Interviewer: What surface of the target does the binder cover?

Designer: A largely hydrophobic helical face, edged by charged residues and loops, on a phosphopantetheine attachment site protein from Alphaproteobacteria. The binder, a 92-residue minibinder, lays its first and third helices against it. All structures and outcomes here come from computer prediction, and real binding may differ.

Interviewer: The target sequence is: MPAHDLTPRRCWDALLEAVTEILDDLGEEPGDMTRQTQINADLGLSSVEAIHLAITLENRLHIALRFEDLAVRDGDYVDDLALGEIHDFVLKSADIAVEAE

The starting binder is: SEEEEEEAAFERRLEKFLKYKKAFRSLMRKRKEVKKEGDEEGREEIKREIREVIKDIEEEIEEAEGDPGSKSFVRLLKLLLFFFKKLLKKLN

The two are predicted to dock like this:
Amino acid sequence: MPAHDLTPRRCWDALLEAVTEILDDLGEEPGDMTRQTQINADLGLSSVEAIHLAITLENRLHIALRFEDLAVRDGDYVDDLALGEIHDFVLKSADIAVEAE
Amino acid sequence: SEEEEEEAAFERRLEKFLKYKKAFRSLMRKRKEVKKEGDEEGREEIKREIREVIKDIEEEIEEAEGDPGSKSFVRLLKLLLFFFKKLLKKLN
Repeated sequence: MPAHDLTPRRCWDALLEAVTEILDDLGEEPGDMTRQTQINADLGLSSVEAIHLAITLENRLHIALRFEDLAVRDGDYVDDLALGEIHDFVLKSADIAVEAE
Repeated sequence: SEEEEEEAAFERRLEKFLKYKKAFRSLMRKRKEVKKEGDEEGREEIKREIREVIKDIEEEIEEAEGDPGSKSFVRLLKLLLFFFKKLLKKLN
């Protein structure tokens, strides 16, 4: 398989798998997850779990994620992130990495 | 092999991160308890613990900045440092 054969579905599946694994480490099960699911409010994941998630996605998808660009605005951490926002960011990051010259 | 060395380096970095993640969650839990009980002495102890973790992370960053292969790890440590400093501010 080519290293750059990433689709929105595969990125979404990788995101859900990573979230599930992080929740399992915390002794929790995810329930139904959608694009609207908030990682803090709905899943109980703190800022450090968000970093853990970013590390996992970078390693598994072999892409560069500048997670601070998503999570930190004007020196402040955003209050929460929806899974759909993270997915969109992953897709943008994958496209930028492929088209960077 | 280079592949085995790269995986071992990743696992060492992940292990260090998970230590800090555990510390952060423990301190968040303690903060909730001292706020609930109005425990000023406990609040000051938590602030000292956070400052100790901040110092440890800053030393890790200085050590890692000497290695070009650690650029992404340094970025992650700086983000982690940001969150610990934010937690400390909440206790003031």

Each mutant is compared with the incumbent, the best design so far. What happens with F to Q at position 17 of the binder?

Designer: Predicted binding is much weaker. In the starting design, F17 sits on the first helix against the target's I51, H52 and I55. With glutamine, the model finds no reliable arrangement of the two proteins, probably because a polar amide is a poor cover for those isoleucines.

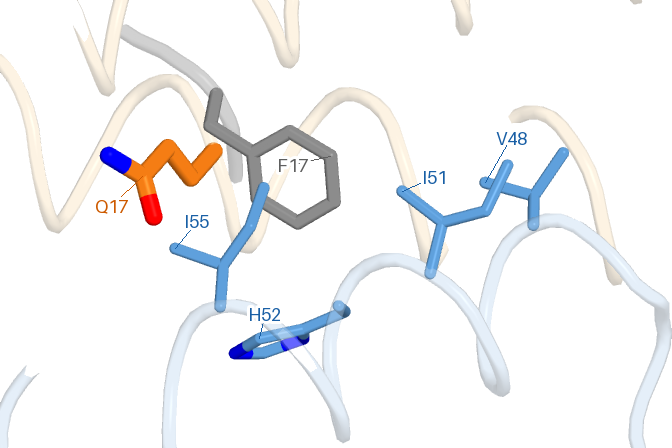
F to Q at position 17 near the target's I51, H52 and I55, with the old side chain gray, the new one orange and target residues blue. Only one of the repeated predictions is pictured each time, with dashes for its possible hydrogen bonds; only those that persist from model to model count as bonds in the text.

Interviewer: And K to L at position 21, with F to H at position 83?

Designer: That mutant scores far below the incumbent. The binder's K21 lies against target V48, forms a salt bridge with E49 and hydrogen bonds to H52, while its F83 covers target S47, I51 and Y77. Leucine cannot make those polar bonds, and histidine is more polar than phenylalanine. Either could explain why no convincing complex emerges.

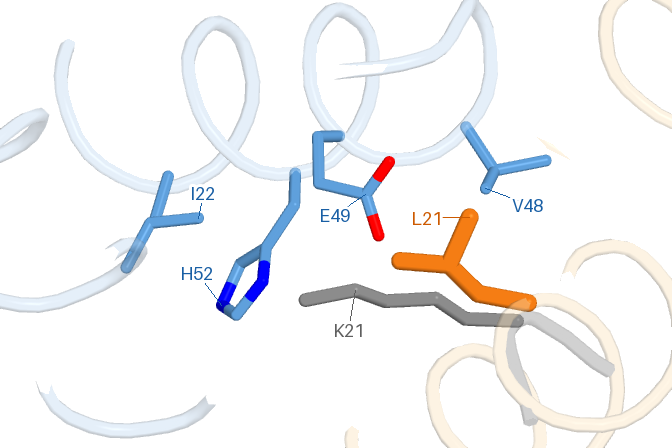
K to L at position 21, overlaid on the earlier design's pose, near target V48, E49 and H52.

Interviewer: What about F to I at position 17?

Designer: Predicted binding is much stronger, and this becomes the incumbent. I17 keeps the contact with target I51 but gives up H52 and I55. On the third helix, binder S72 gains a hydrogen bond to target E58, R75 settles against E68 and L80 reaches I51, although F82 loses V72. Taken with glutamine, this suggests that the position needs a hydrophobic residue, and that a compact one lets the rest of the binder sit better.

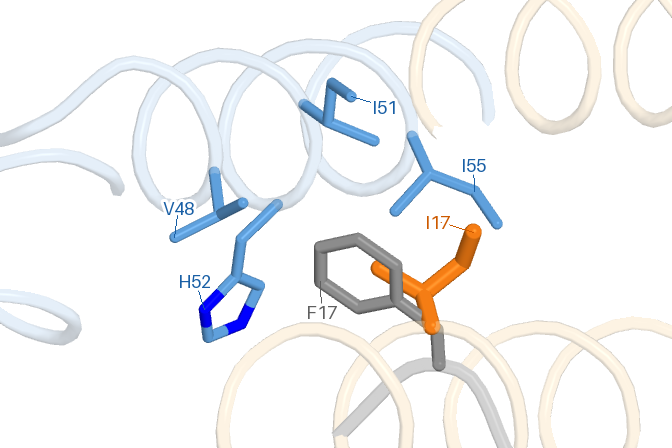
F to I at position 17, beside target V48, I51, H52 and I55.

Interviewer: How about F to Y at position 10, with I to M at position 54?

Designer: The pair is superior by the score, so both edits carry forward. Binder Y10 rests on target I55 and N59 just as phenylalanine does. Position 54, on the binder's second helix, has no lasting target contact with either residue. A hydroxyl may suit the polar edge near N59, but the unchanged contacts don't explain the gain, and neither edit can take the credit alone.

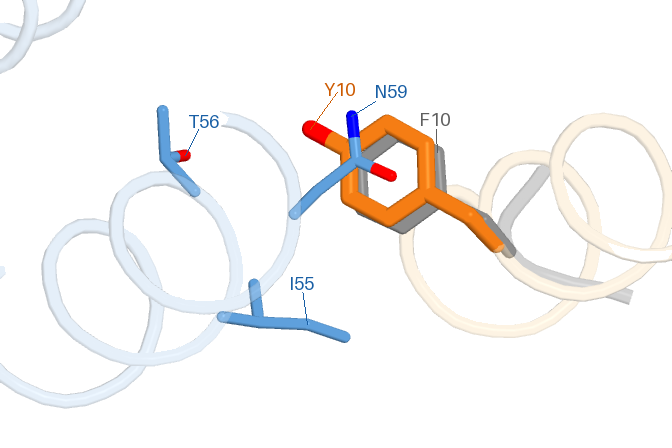
F to Y at position 10, beside target I55, T56 and N59.

Interviewer: What does E to A at position 4 do?

Designer: It scores about level with the incumbent, which stays. Neither residue makes a stable contact with the target, so this charge near the start of the first helix seems dispensable.

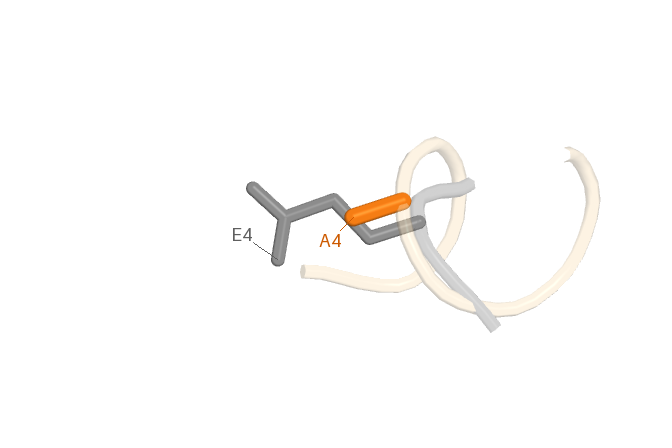
E to A at position 4, with no target residue close enough to draw.

Interviewer: And L to V at position 79?

Designer: Predicted binding becomes far weaker. L79, on the binder's third helix, touches target I51 and E68, and with valine the model cannot place the binder confidently. Valine is hydrophobic too, but shorter and less suited to a helix, so reach or shape may be the problem.

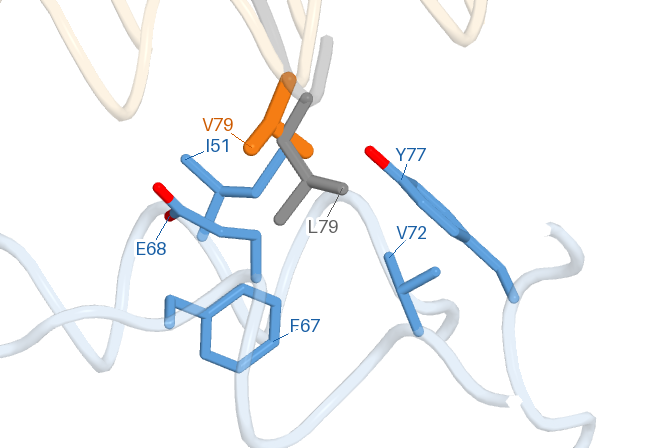
L to V at position 79, near target I51, F67, E68, V72 and Y77.

Interviewer: Suppose it is L to M at position 76, with L to F at position 79.

Designer: The result is far inferior by the score. Binder M76 keeps leucine's contacts with target I51, A54 and I55 and adds E58. F79 keeps I51 and E68 and adds A71, V72 and Y77. Touching more of the target need not mean fitting it better. The extra bulk may crowd the interface, though the contacts don't show which edit costs more.

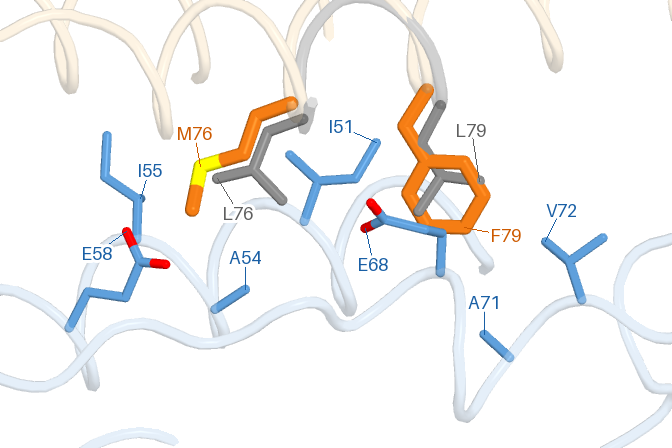
L to M at position 76 and L to F at position 79, among target I51, A54, I55, E58, E68, A71 and V72.

Interviewer: What about R to L at position 25, with L to A at position 76?

Designer: This scores well below the incumbent. Binder R25 forms a salt bridge with target E49, whereas L25 touches V48 instead. A76 retains I55 but loses I51 and A54. Meanwhile the binder's I17 shifts from I51 to I55, and its F83 picks up V48. The lost charge pair and the thinner hydrophobic cover are both plausible causes.

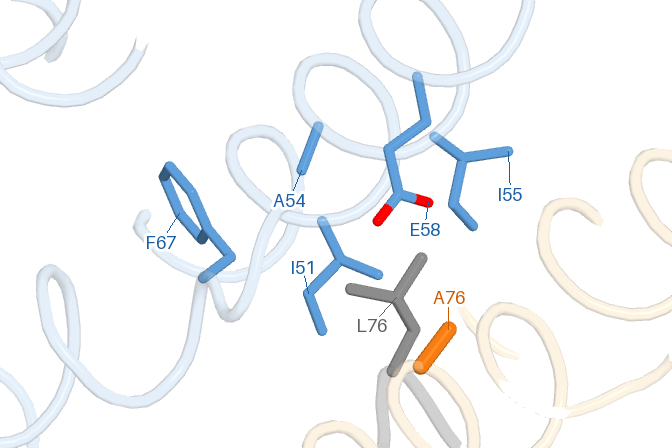
L to A at position 76, near target I51, A54, I55, E58 and F67.

Interviewer: And F to Y at position 24?

Designer: Predicted binding is essentially unchanged, so the incumbent keeps F24. Either ring lies against target V48, and the hydroxyl appears to be tolerated without adding anything.

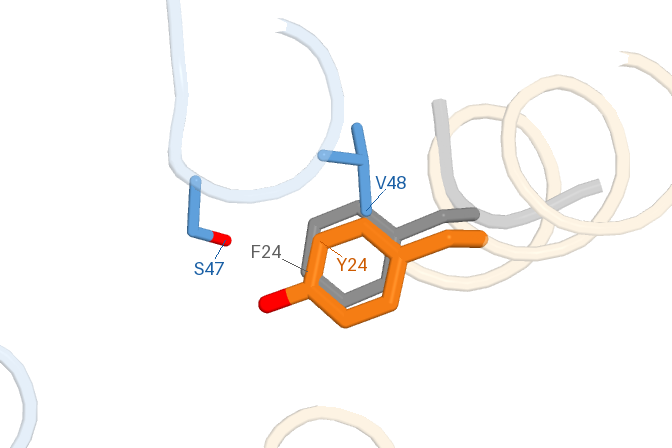
F to Y at position 24, beside target S47 and V48.

Interviewer: How does R to F at position 75 fare with L to F at position 79?

Designer: It falls far below the incumbent, with no dependable docked structure. Binder R75 lies close to the like-charged target R66, but also forms a salt bridge with E68. Phenylalanine removes the possible repulsion and the bridge together. F79 again replaces the leucine against target I51 and E68, so the loss cannot be pinned on position 75.

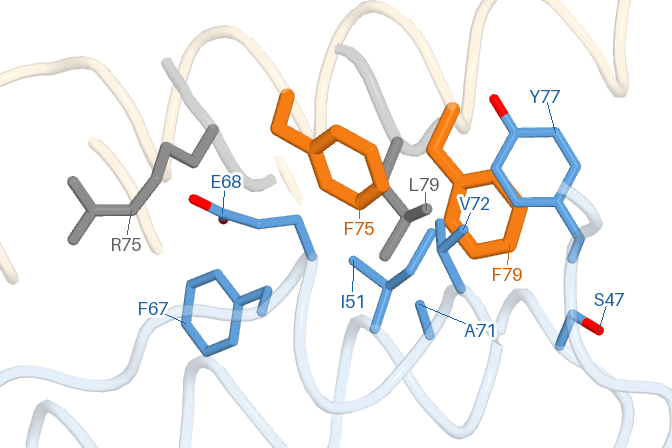
R to F at position 75 and L to F at position 79, near target I51, F67, E68, V72 and Y77.

Interviewer: What comes of L to A at position 80?

Designer: Much weaker predicted binding. Binder L80 rests on target I51, and with alanine the complex is no longer modelled with confidence. A methyl group probably leaves a gap there, and may also loosen the binder's own packing.

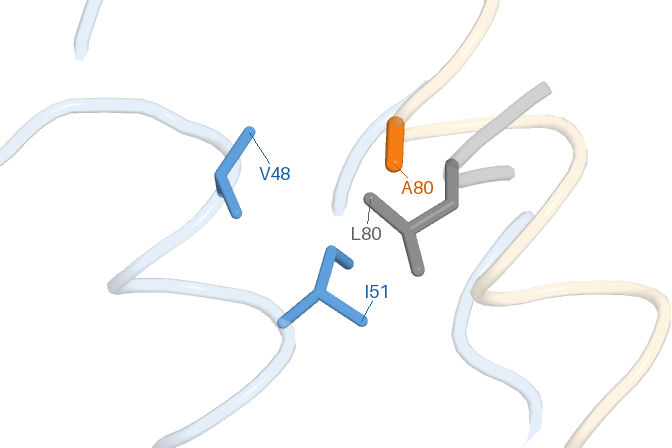
L to A at position 80, near target V48 and I51.

Interviewer: And Y to Q at position 10, with L to T at position 14?

Designer: By the score, that is greatly inferior. Binder Y10 covers target I55 and N59, while L14 only grazes H52 and I55. The mutant has no reliable placement. Both edits remove hydrophobic surface near I55, which may be the cause, but their effects cannot be separated.

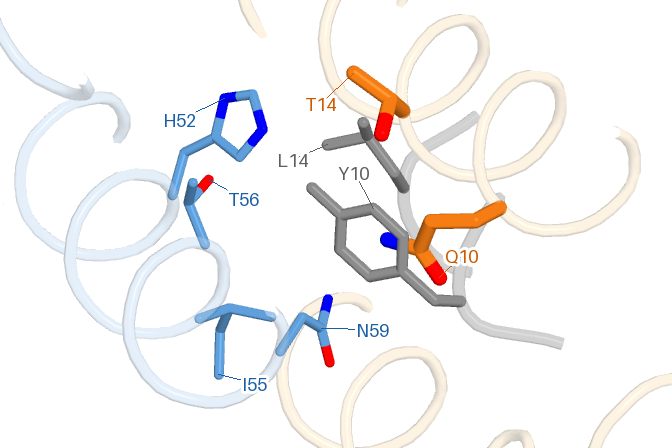
Y to Q at position 10 and L to T at position 14, near target H52, I55, T56 and N59.

Interviewer: What about E to D at position 7, with R to S at position 25?

Designer: The mutant scores far lower, and its position on the target is uncertain. Binder E7 only brushes target N59, whereas R25 pairs with E49, which neutral, short serine cannot replicate. Both mutants lacking R25 do poorly, pointing to that salt bridge, although each carries another edit.

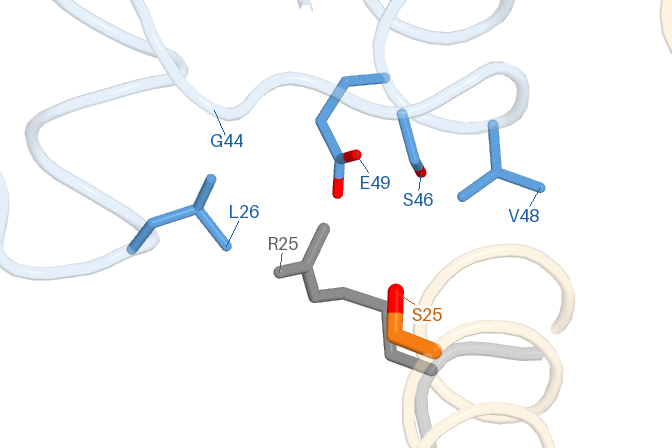
R to S at position 25, overlaid on the earlier design's pose, near target L26, V48 and E49.

Interviewer: Take R to K at position 13, with L to S at position 18.

Designer: Predicted binding is far weaker, without a trustworthy model of the complex. Binder R13 hardly reaches target I55, and lysine keeps its charge. L18 lies against target H52, and serine removes most of that side chain. This makes serine the likelier cause, though the pair cannot prove it.

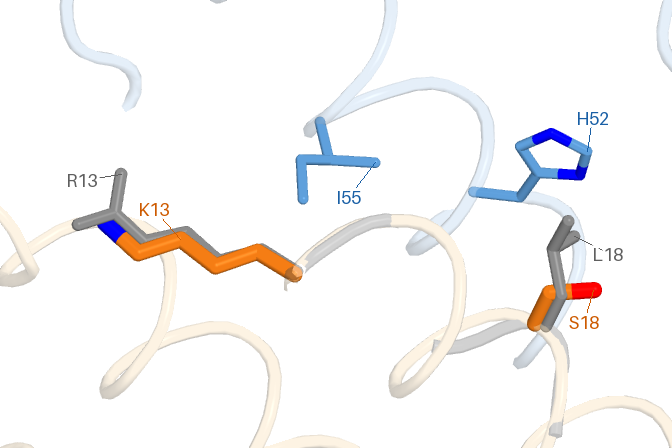
R to K at position 13 and L to S at position 18, overlaid on the earlier design's pose, near target H52 and I55.

Interviewer: And L to F at position 18?

Designer: It is markedly inferior by the score. Binder F18 keeps the contact with target H52 and extends to D25. A bulky ring beside an acidic side chain may fit poorly. Together with the serine mutant, this hints that a medium-sized hydrophobic residue suits the spot.

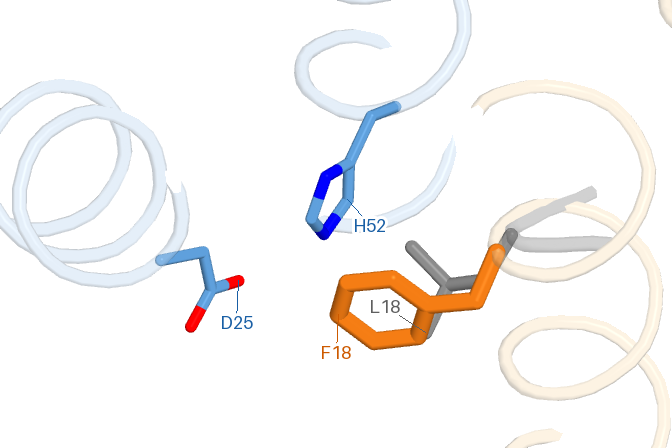
L to F at position 18, beside target D25 and H52.

Interviewer: What happens with F to I at position 83?

Designer: It scores above the incumbent and replaces it. Binder I83 keeps target S47 and Y77 but lets go of I51. Elsewhere, the binder's I17 gains H52 and its L79 gains Y77. As at position 17, a smaller hydrophobic residue may let other side chains settle closer.

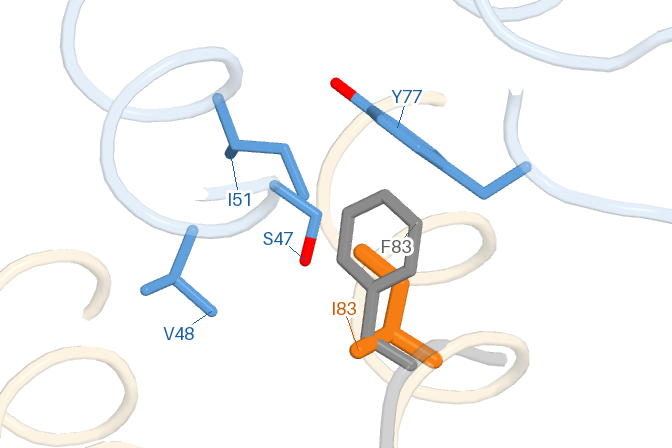
F to I at position 83, near target S47, V48, I51 and Y77.

Interviewer: And F to L at position 24?

Designer: Predicted binding is much weaker. Binder F24 covers target V48, and with leucine no confident complex forms. Since tyrosine is tolerated, this position seems to need an aromatic ring's reach or flat face.

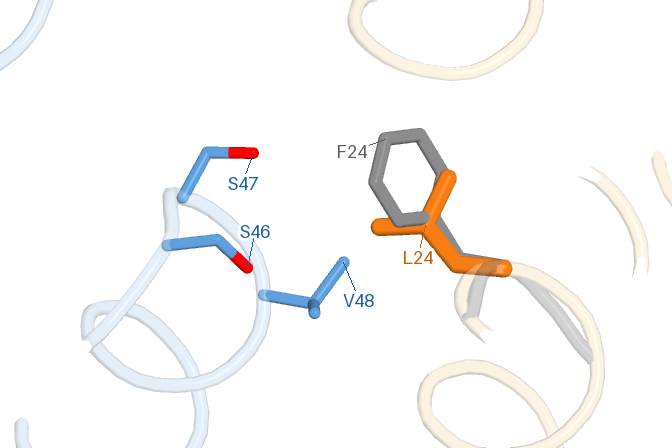
F to L at position 24, overlaid on the earlier design's pose, near target S46, S47 and V48.

Interviewer: Which design comes out best overall?

Designer: The one carrying Y10, I17, M54 and I83. It scores far above the start, and its interface is confidently predicted. Its sequence is: SEEEEEEAAYERRLEKILKYKKAFRSLMRKRKEVKKEGDEEGREEIKREIREVMKDIEEEIEEAEGDPGSKSFVRLLKLLLFIFKKLLKKLN

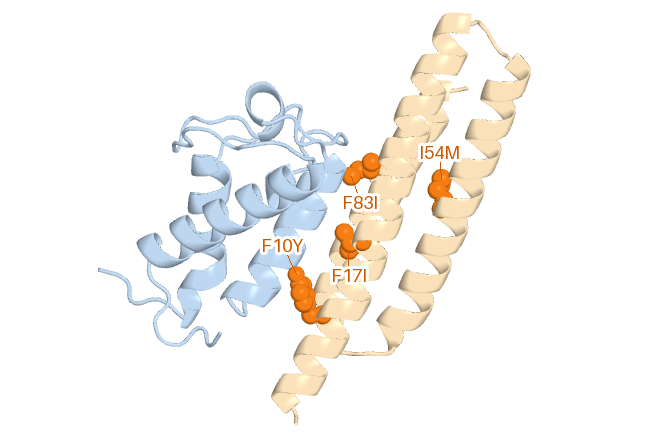
The whole final complex, with the target pale blue, the binder pale orange and side chains that differ from the start as orange spheres.

Interviewer: So what does this target want from a binder?

Designer: The predictions favor closely fitted hydrophobic cover over the target's I51 and I55, supplied by binder I17, L76, L79 and L80, with F73 alongside. Around that center, they favor a ring at binder position 10 beside target I55 and N59, leucine at 18 against H52, an aromatic residue at 24 over V48, and isoleucine at 83 against S47 and Y77.

At the rim, the best model pairs binder R25 with target E49, R75 with E68 and K86 with D76. Binder K21 hydrogen bonds to H52 and S72 to E58, while F82 covers the loop from V72 to D76. No single edit isolates those rim contacts, so their individual worth is less certain.

The predictions argue against a polar residue at binder position 17, shrinking L79 or L80, losing the ring at 24, and adding bulk merely to touch more of the target.